Target, a DUF4375 domain-containing protein from Lachnospiraceae: MEFEQDYIMRMIKSIVSFFIKLITGKSDTVYELPSDGIYTPCDDIFARILSLANGGKINEAENLLYANVEPDSKDYLLMGLTFYSHINEYTDNFLSDHNYSRQEIQDGIIAFTKEFTIDEMNCLSLYQTLEEML

Starting antibody Fv: VH: QVQLVQSGAEVKKPGSSVKVSCKASGGLFDWKMYNWVRQAPGQGLEWMGGILPVFDIINYAQKFQGRVTITADKSTSTAYMELSSLRSEDTAVYYCARGEDDDLLKLLALDVWGQGTTVTVSS VL: QSVLTQPPSASGTPGQRVTISCSGSSSNIGGNDVNWYQQLPGTAPKLLIYDNDERPSGVPDRFSGSKSGTSASLAISGLQSEDEADYYCAAPDGNPVTLVFGGGIKLTVL

Here is the predicted structure of the unmutated complex.
């Protein structure tokens, strides 16, 4: 149903914004490739998974994302959240034509966030509170 | 339509622990943040911590870190708060609370409150 | 020792407009939405204002909220005797998983 898919899409956006705010203090931060083209390993993974997903290899992109998880890396989590936000903008037809679904985006992002050590990220949010004191 | 029903009043000795339950109705238990807020007699509201079960996220106020344990049982839709090493100043009404909004950025707008659980710590 | 600062008390007469203040920092009010709670004697708190200025269903429009910088205000117009209560401001602090309250303000209607 159109309204059911719209609800799932909005829930995924809510999950993305929640975790981005948790790790950066702002709900609208996105991971961006550097304009100078000088890539870190995390940048290389992001470019590869975007290329795979845009080409319809969504499951392969997601598998590559999971295979390279760094549980303590705030940048890797931000990158992966940005990836899920990207594929959430695909149409339902594009997802289904490529052996994927909007429900799998939601299930995937939930499982992805559990790969990270959340307690250490909460300590990093205390760090932002100290910035306010300046 | 969502209700939070807490366990009954408790009288405890100093040095012991208390575990308060909060049973939720109305569905979507995993997707809500269950918060614990206490109020000592004649005092203000004090947030103790909360749990978001869908992501297994648990946060504690610094004041209670090391003494408070917050858990959730998804199968019974029940959140728990356990406070250890009780002192007389822990005498308070303990509330569980959550928001009605499905927006995860608004989990801390607490529109649904339990009835409160009075915990008295005396020797 | 509340993270958010409220005066301990305020008063007004029926029909008057009363403004209740709440002061914080950029890690709480400055970066996050403010909520207000009303607590009548012997009862659980009730959400009165959320998202700085929104009213839940059933809250009269004489209650209004606002936020500027690191401070928030609750205004009560057309003050009534049943508005005599304790009022708390609250906001997330740092990120959305921690919550801080003001010390509360006792409003007396004379």

The site was largely helical, with a hydrophobic patch of M11, I15, F18, F19 and I110 bordered by S14, S17, K21 and K114. All three VH CDRs engaged it, with help from VL. Every complex here was modelled, and every binding outcome is a prediction rather than a measurement. Numbering is sequential along each chain; binder residues are marked VH or VL, and unmarked residues are the target's.

## Mutant 1

F to V at VH position 55, with D to G at position 56, sharply lowered predicted affinity. VH F55 had lain against I15, F19 and I110, and VH D56 had formed a salt bridge with K114. The mutant could not be placed reliably, and losing either the ring or the charge might explain that.

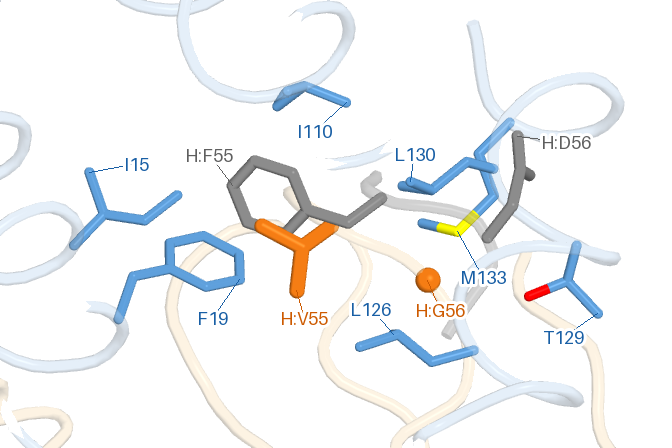
F to V at VH position 55 and D to G at 56 (old side chains gray, new orange), near target I15, F19 and I110 (blue). In every panel, a dashed line is a polar contact in that particular model; the text counts only contacts that most of the models share.

## Mutant 2

L to A at VH position 52 and D to E at position 103 brought a large predicted loss. VH L52 had rested on F18, while VH D103 only grazed S14. No convincing pose emerged. Alanine may have left a gap beside F18, though neither substitution was tested alone.

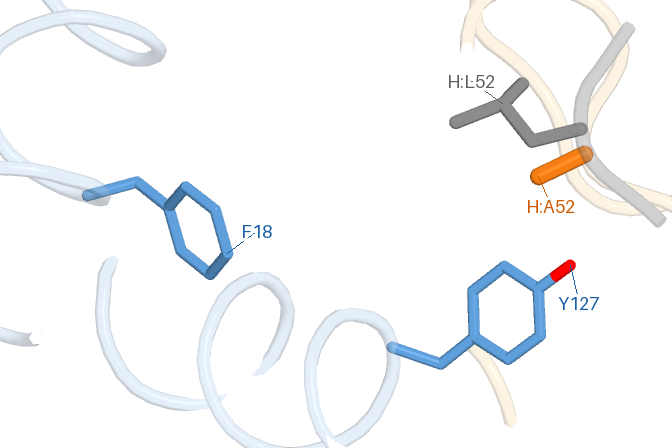
L to A at VH position 52, with target F18 and Y127.

## Mutant 3

A to E at VH position 109 raised predicted affinity, and this mutant became the incumbent. Neither alanine nor glutamate made a persistent target contact from this CDR-H3 position, so the contacts do not explain the gain.

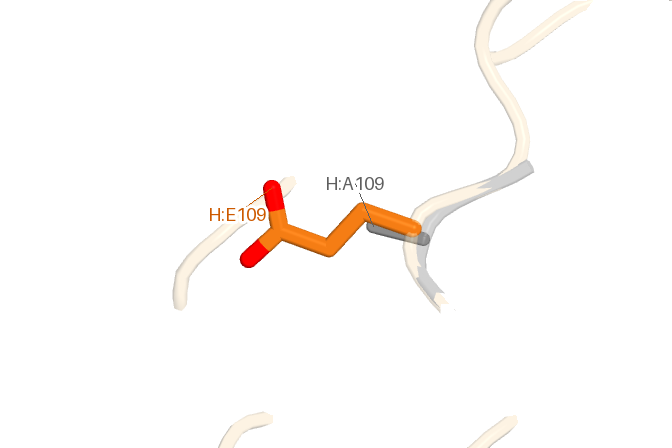
A to E at VH position 109, with no target residue near enough to draw.

## Mutant 4

In VH, W to L at position 31, I to L at position 57 and D to E at position 103 made binding far less likely, by the model. VH W31 had spanned M11, I15, Q106 and I110, VH I57 had met F18 and F19, and VH D103 had brushed S14. Reshaping both hydrophobic side chains may have spoiled the fit, but no dependable pose showed how.

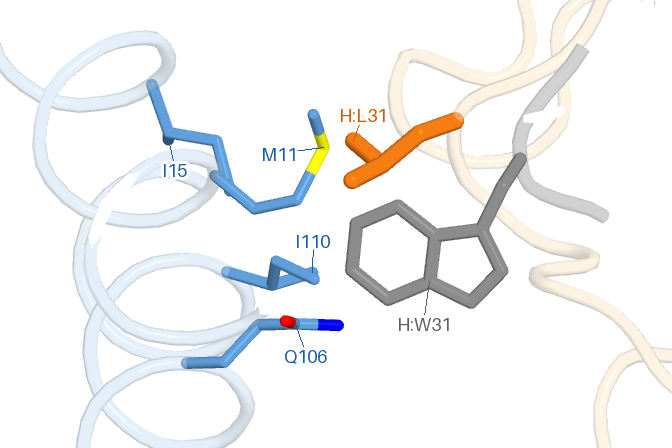
W to L at VH position 31, with target M11, I15, Q106 and I110.

## Mutant 5

V to E at VH position 54 was predicted to diminish binding greatly. The valine had lightly touched I110 and K114. The mutant's placement was uncertain, but a carboxylate beside hydrophobic I110 plausibly cost more in desolvation than K114 could repay.

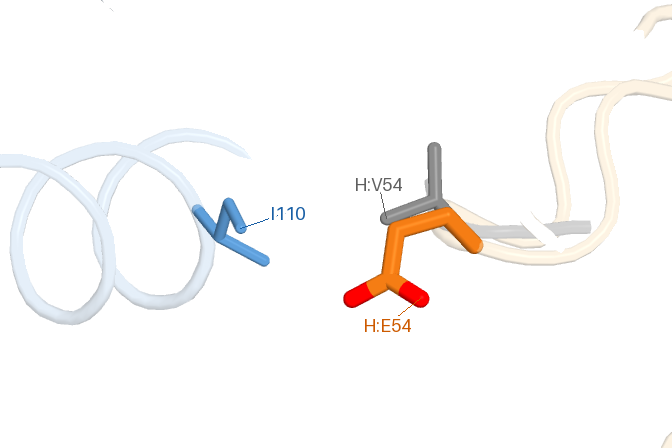
V to E at VH position 54, laid onto the earlier pose beside target I110.

## Mutant 6

L to N at VH position 105 left predicted affinity about level, and the incumbent stayed. Leucine had leaned on S17 and K21; asparagine kept only S17, adding a hydrogen bond to it. VH D102 also settled against Y7 and VH D103 hydrogen-bonded to S14, perhaps offsetting the lost packing.

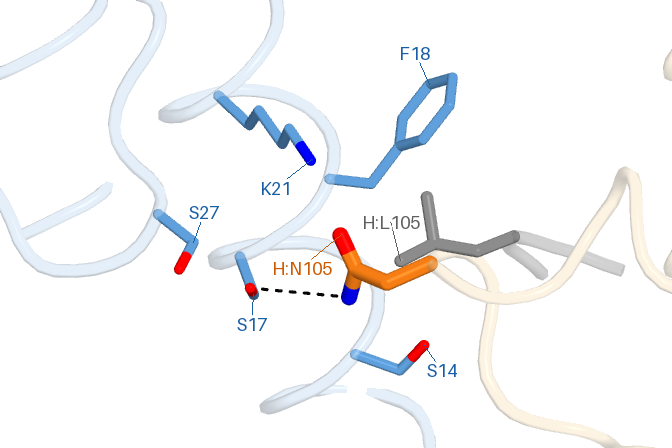
L to N at VH position 105, with target S14, S17 and K21.

## Mutant 7

L to I at VH position 52, L to P at VH position 107 and P to A at VL position 96 gave a predicted gain, and all were carried forward. Both VH positions held on to F18. VL A96 reached L22, whereas the proline had only skimmed C123. As the pose shifted, VL V97 gained F18, VH L105 traded S17 and K21 for S14, and VH D56 lost its salt bridge. No single substitution can take the credit.

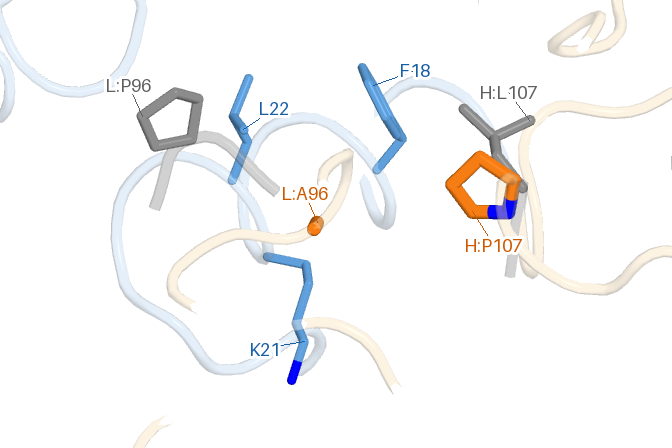
P to A at VL position 96 and L to P at VH position 107 near target F18, K21 and L22, the old binder laid onto the new pose.

## Mutant 8

With I to S at VH position 57 and L to S at position 105, predicted affinity fell. VH I57 had covered F18, F19 and L124, and VH L105 had met S14; the serines merely grazed S125 and S14, respectively. VH F55 moved from I15 to F18. New VL contacts with C123 apparently could not replace the lost hydrophobic cover.

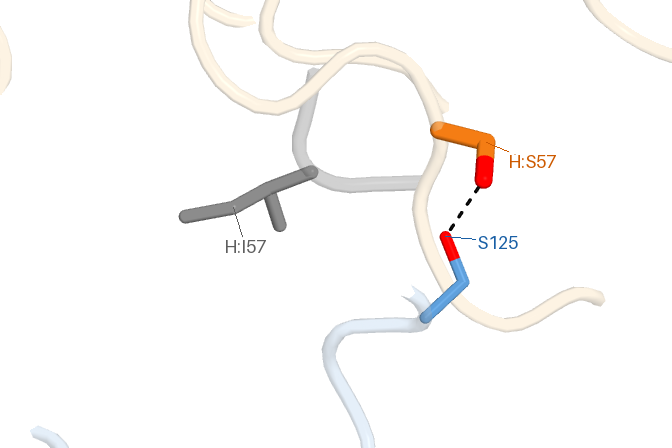
I to S at VH position 57 near target S125, the old binder laid onto the new pose.

## Mutant 9

I to Y at VH position 52 caused a large predicted loss. Tyrosine still met F18, and VH F55 joined it, but the pose moved. VH L104 lost I15 and its backbone hydrogen bond to S14, and VL A96 left L22. The ring was probably too bulky for a space that accommodated leucine or isoleucine.

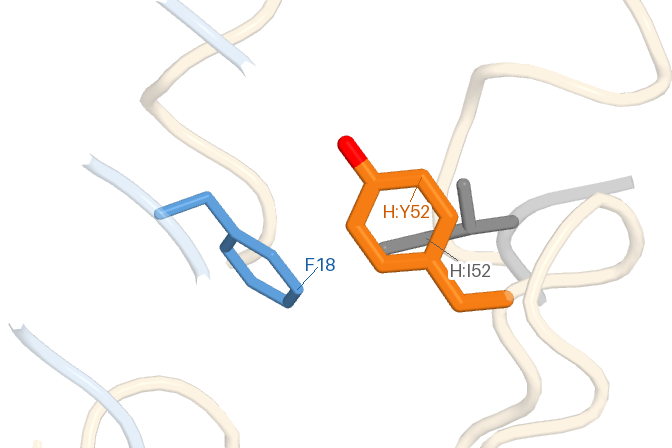
I to Y at VH position 52, beside target F18.

## Mutant 10

In VH, F to Y at position 55, I to Y at position 58 and L to K at position 105 sent predicted affinity steeply down. VH Y55 kept I110 but abandoned I15 and F19 for K114 and a hydrogen bond to T113, suggesting that its hydroxyl drew the ring toward polar partners. VH Y58 exchanged a light touch on L124 for packing against S125, and VH K105 scarcely retained S14. In the shifted pose, VH I57 lost F18 and VL A96 lost L22.

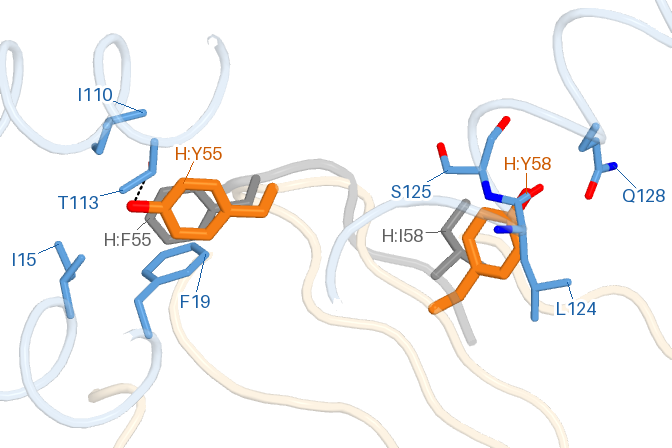
F to Y at VH position 55 and I to Y at 58, with target I15, F19, I110, T113 and S125.

## Mutant 11

N to Y at VH position 59 and L to T at position 104 left the Fv much less likely to bind, by the model. The pose was different, with VH Y59 contacting C123 and hydrogen-bonding to its backbone, whereas asparagine had met L124. VH L104 had engaged S14, I15 and F18; the shorter, more polar threonine held nothing consistently, which may have been the costlier change.

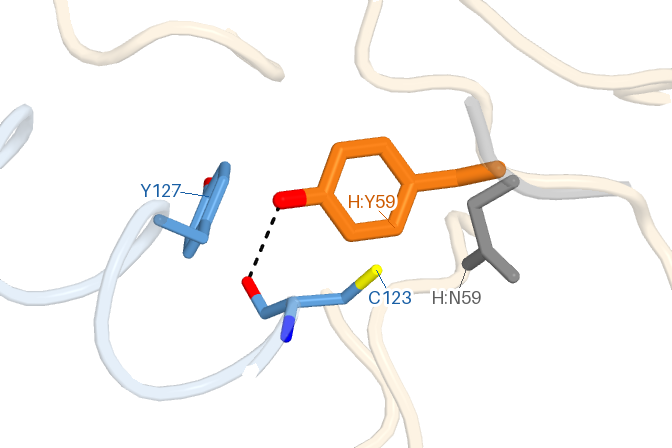
N to Y at VH position 59 near target C123 and Y127, the old binder laid onto the new pose.

## Mutant 12

W to F at VH position 31, with the reversion P to L at position 107, was predicted to boost binding and gave a new incumbent. The smaller ring kept M11 and I110 but released I15 and Q106, while VH L107, like the proline, contacted F18. The pose adjusted: VH F55 added F18, VH D56 regained its salt bridge with K114, VH L105 moved from S14 to S17, and VL A96 lost L22. Better seating of CDR-H2 may explain the gain, through either substitution or both.

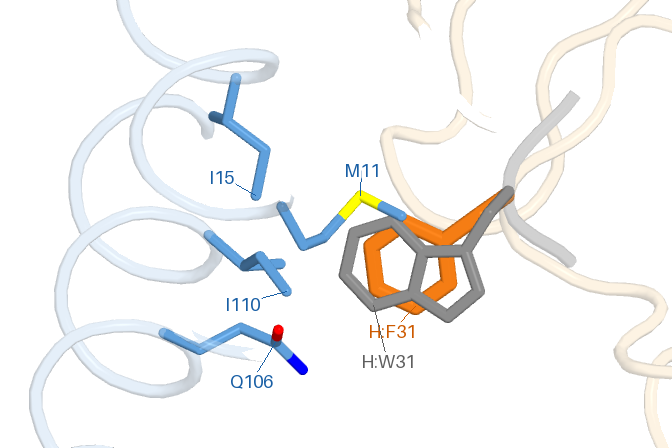
W to F at VH position 31, with target M11, I15, Q106 and I110.

## Mutant 13

K to S at VH position 106, G to S at VL position 31 and V to I at VL position 97 left predicted binding essentially unchanged and were not kept. The first two positions had no lasting target contact before or after. The pose shifted, VH L105 gained F18, and VL I97 kept F18 while swapping L124 for L22, seemingly an even hydrophobic trade.

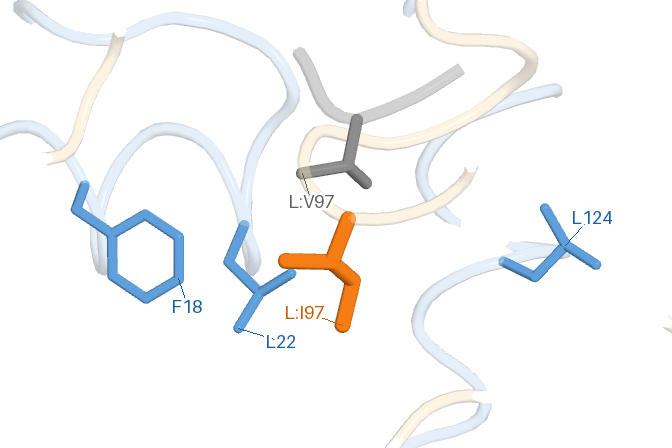
V to I at VL position 97, with target F18, L22 and L124.

## Mutant 14

After F to L at VH position 55, predicted affinity fell sharply. Leucine retained I15, F18 and F19 but missed I110. VH F31 also slipped from I110 to I15, and VH V54 lost its backbone hydrogen bond to K114. New contacts with Y7 and M11 did not compensate, nor did separating the like charges of VH K74 and K114. The phenyl ring seemed necessary to span this patch.

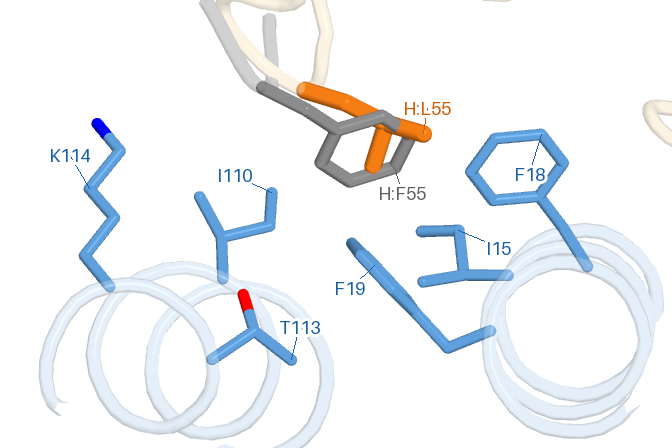
F to L at VH position 55, with target I15, F18, F19 and I110.

## What the target wanted

Mutant 12 was the best overall: VH: QVQLVQSGAEVKKPGSSVKVSCKASGGLFDFKMYNWVRQAPGQGLEWMGGIIPVFDIINYAQKFQGRVTITADKSTSTAYMELSSLRSEDTAVYYCARGEDDDLLKLLELDVWGQGTTVTVSS VL: QSVLTQPPSASGTPGQRVTISCSGSSSNIGGNDVNWYQQLPGTAPKLLIYDNDERPSGVPDRFSGSKSGTSASLAISGLQSEDEADYYCAAPDGNAVTLVFGGGIKLTVL

Its large predicted gain over the start came with VH F31, VH I52, VH E109 and VL A96, and its interface was modelled with confidence.

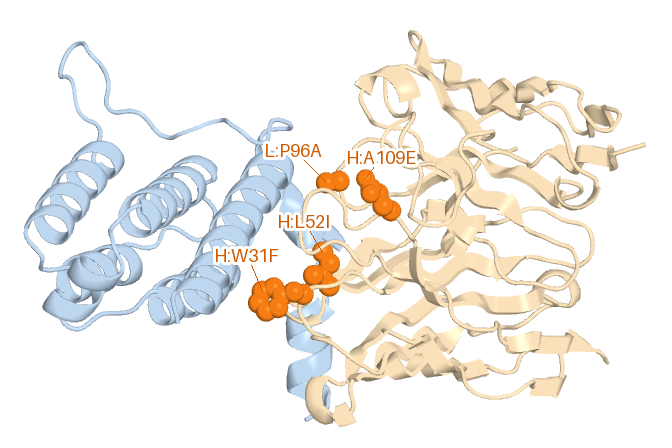
The final complex, target pale blue and binder pale orange, with side chains differing from the start as orange spheres.

The predictions favored closely fitted hydrophobic side chains over the helical patch. In VH, that meant phenylalanine at 55 bridging I15, F18, F19 and I110, an aromatic at 31, and medium-sized aliphatics at 52, 57 and 104 around F18, although 31, 57 and 104 were only changed in combinations. Polar partners suited the rim, with VH D56 at K114, VH D102 at Y7 and VH D103 at S14. Glutamate at VH position 109 helped for no visible reason, while VH 105 and VL 97 tolerated some variation.

The clearest things to avoid were tyrosine at VH 52, glutamate at VH 54 and loss of the ring at VH 55. Combinations that put small or polar side chains against the hydrophobic patch were also predicted to weaken binding.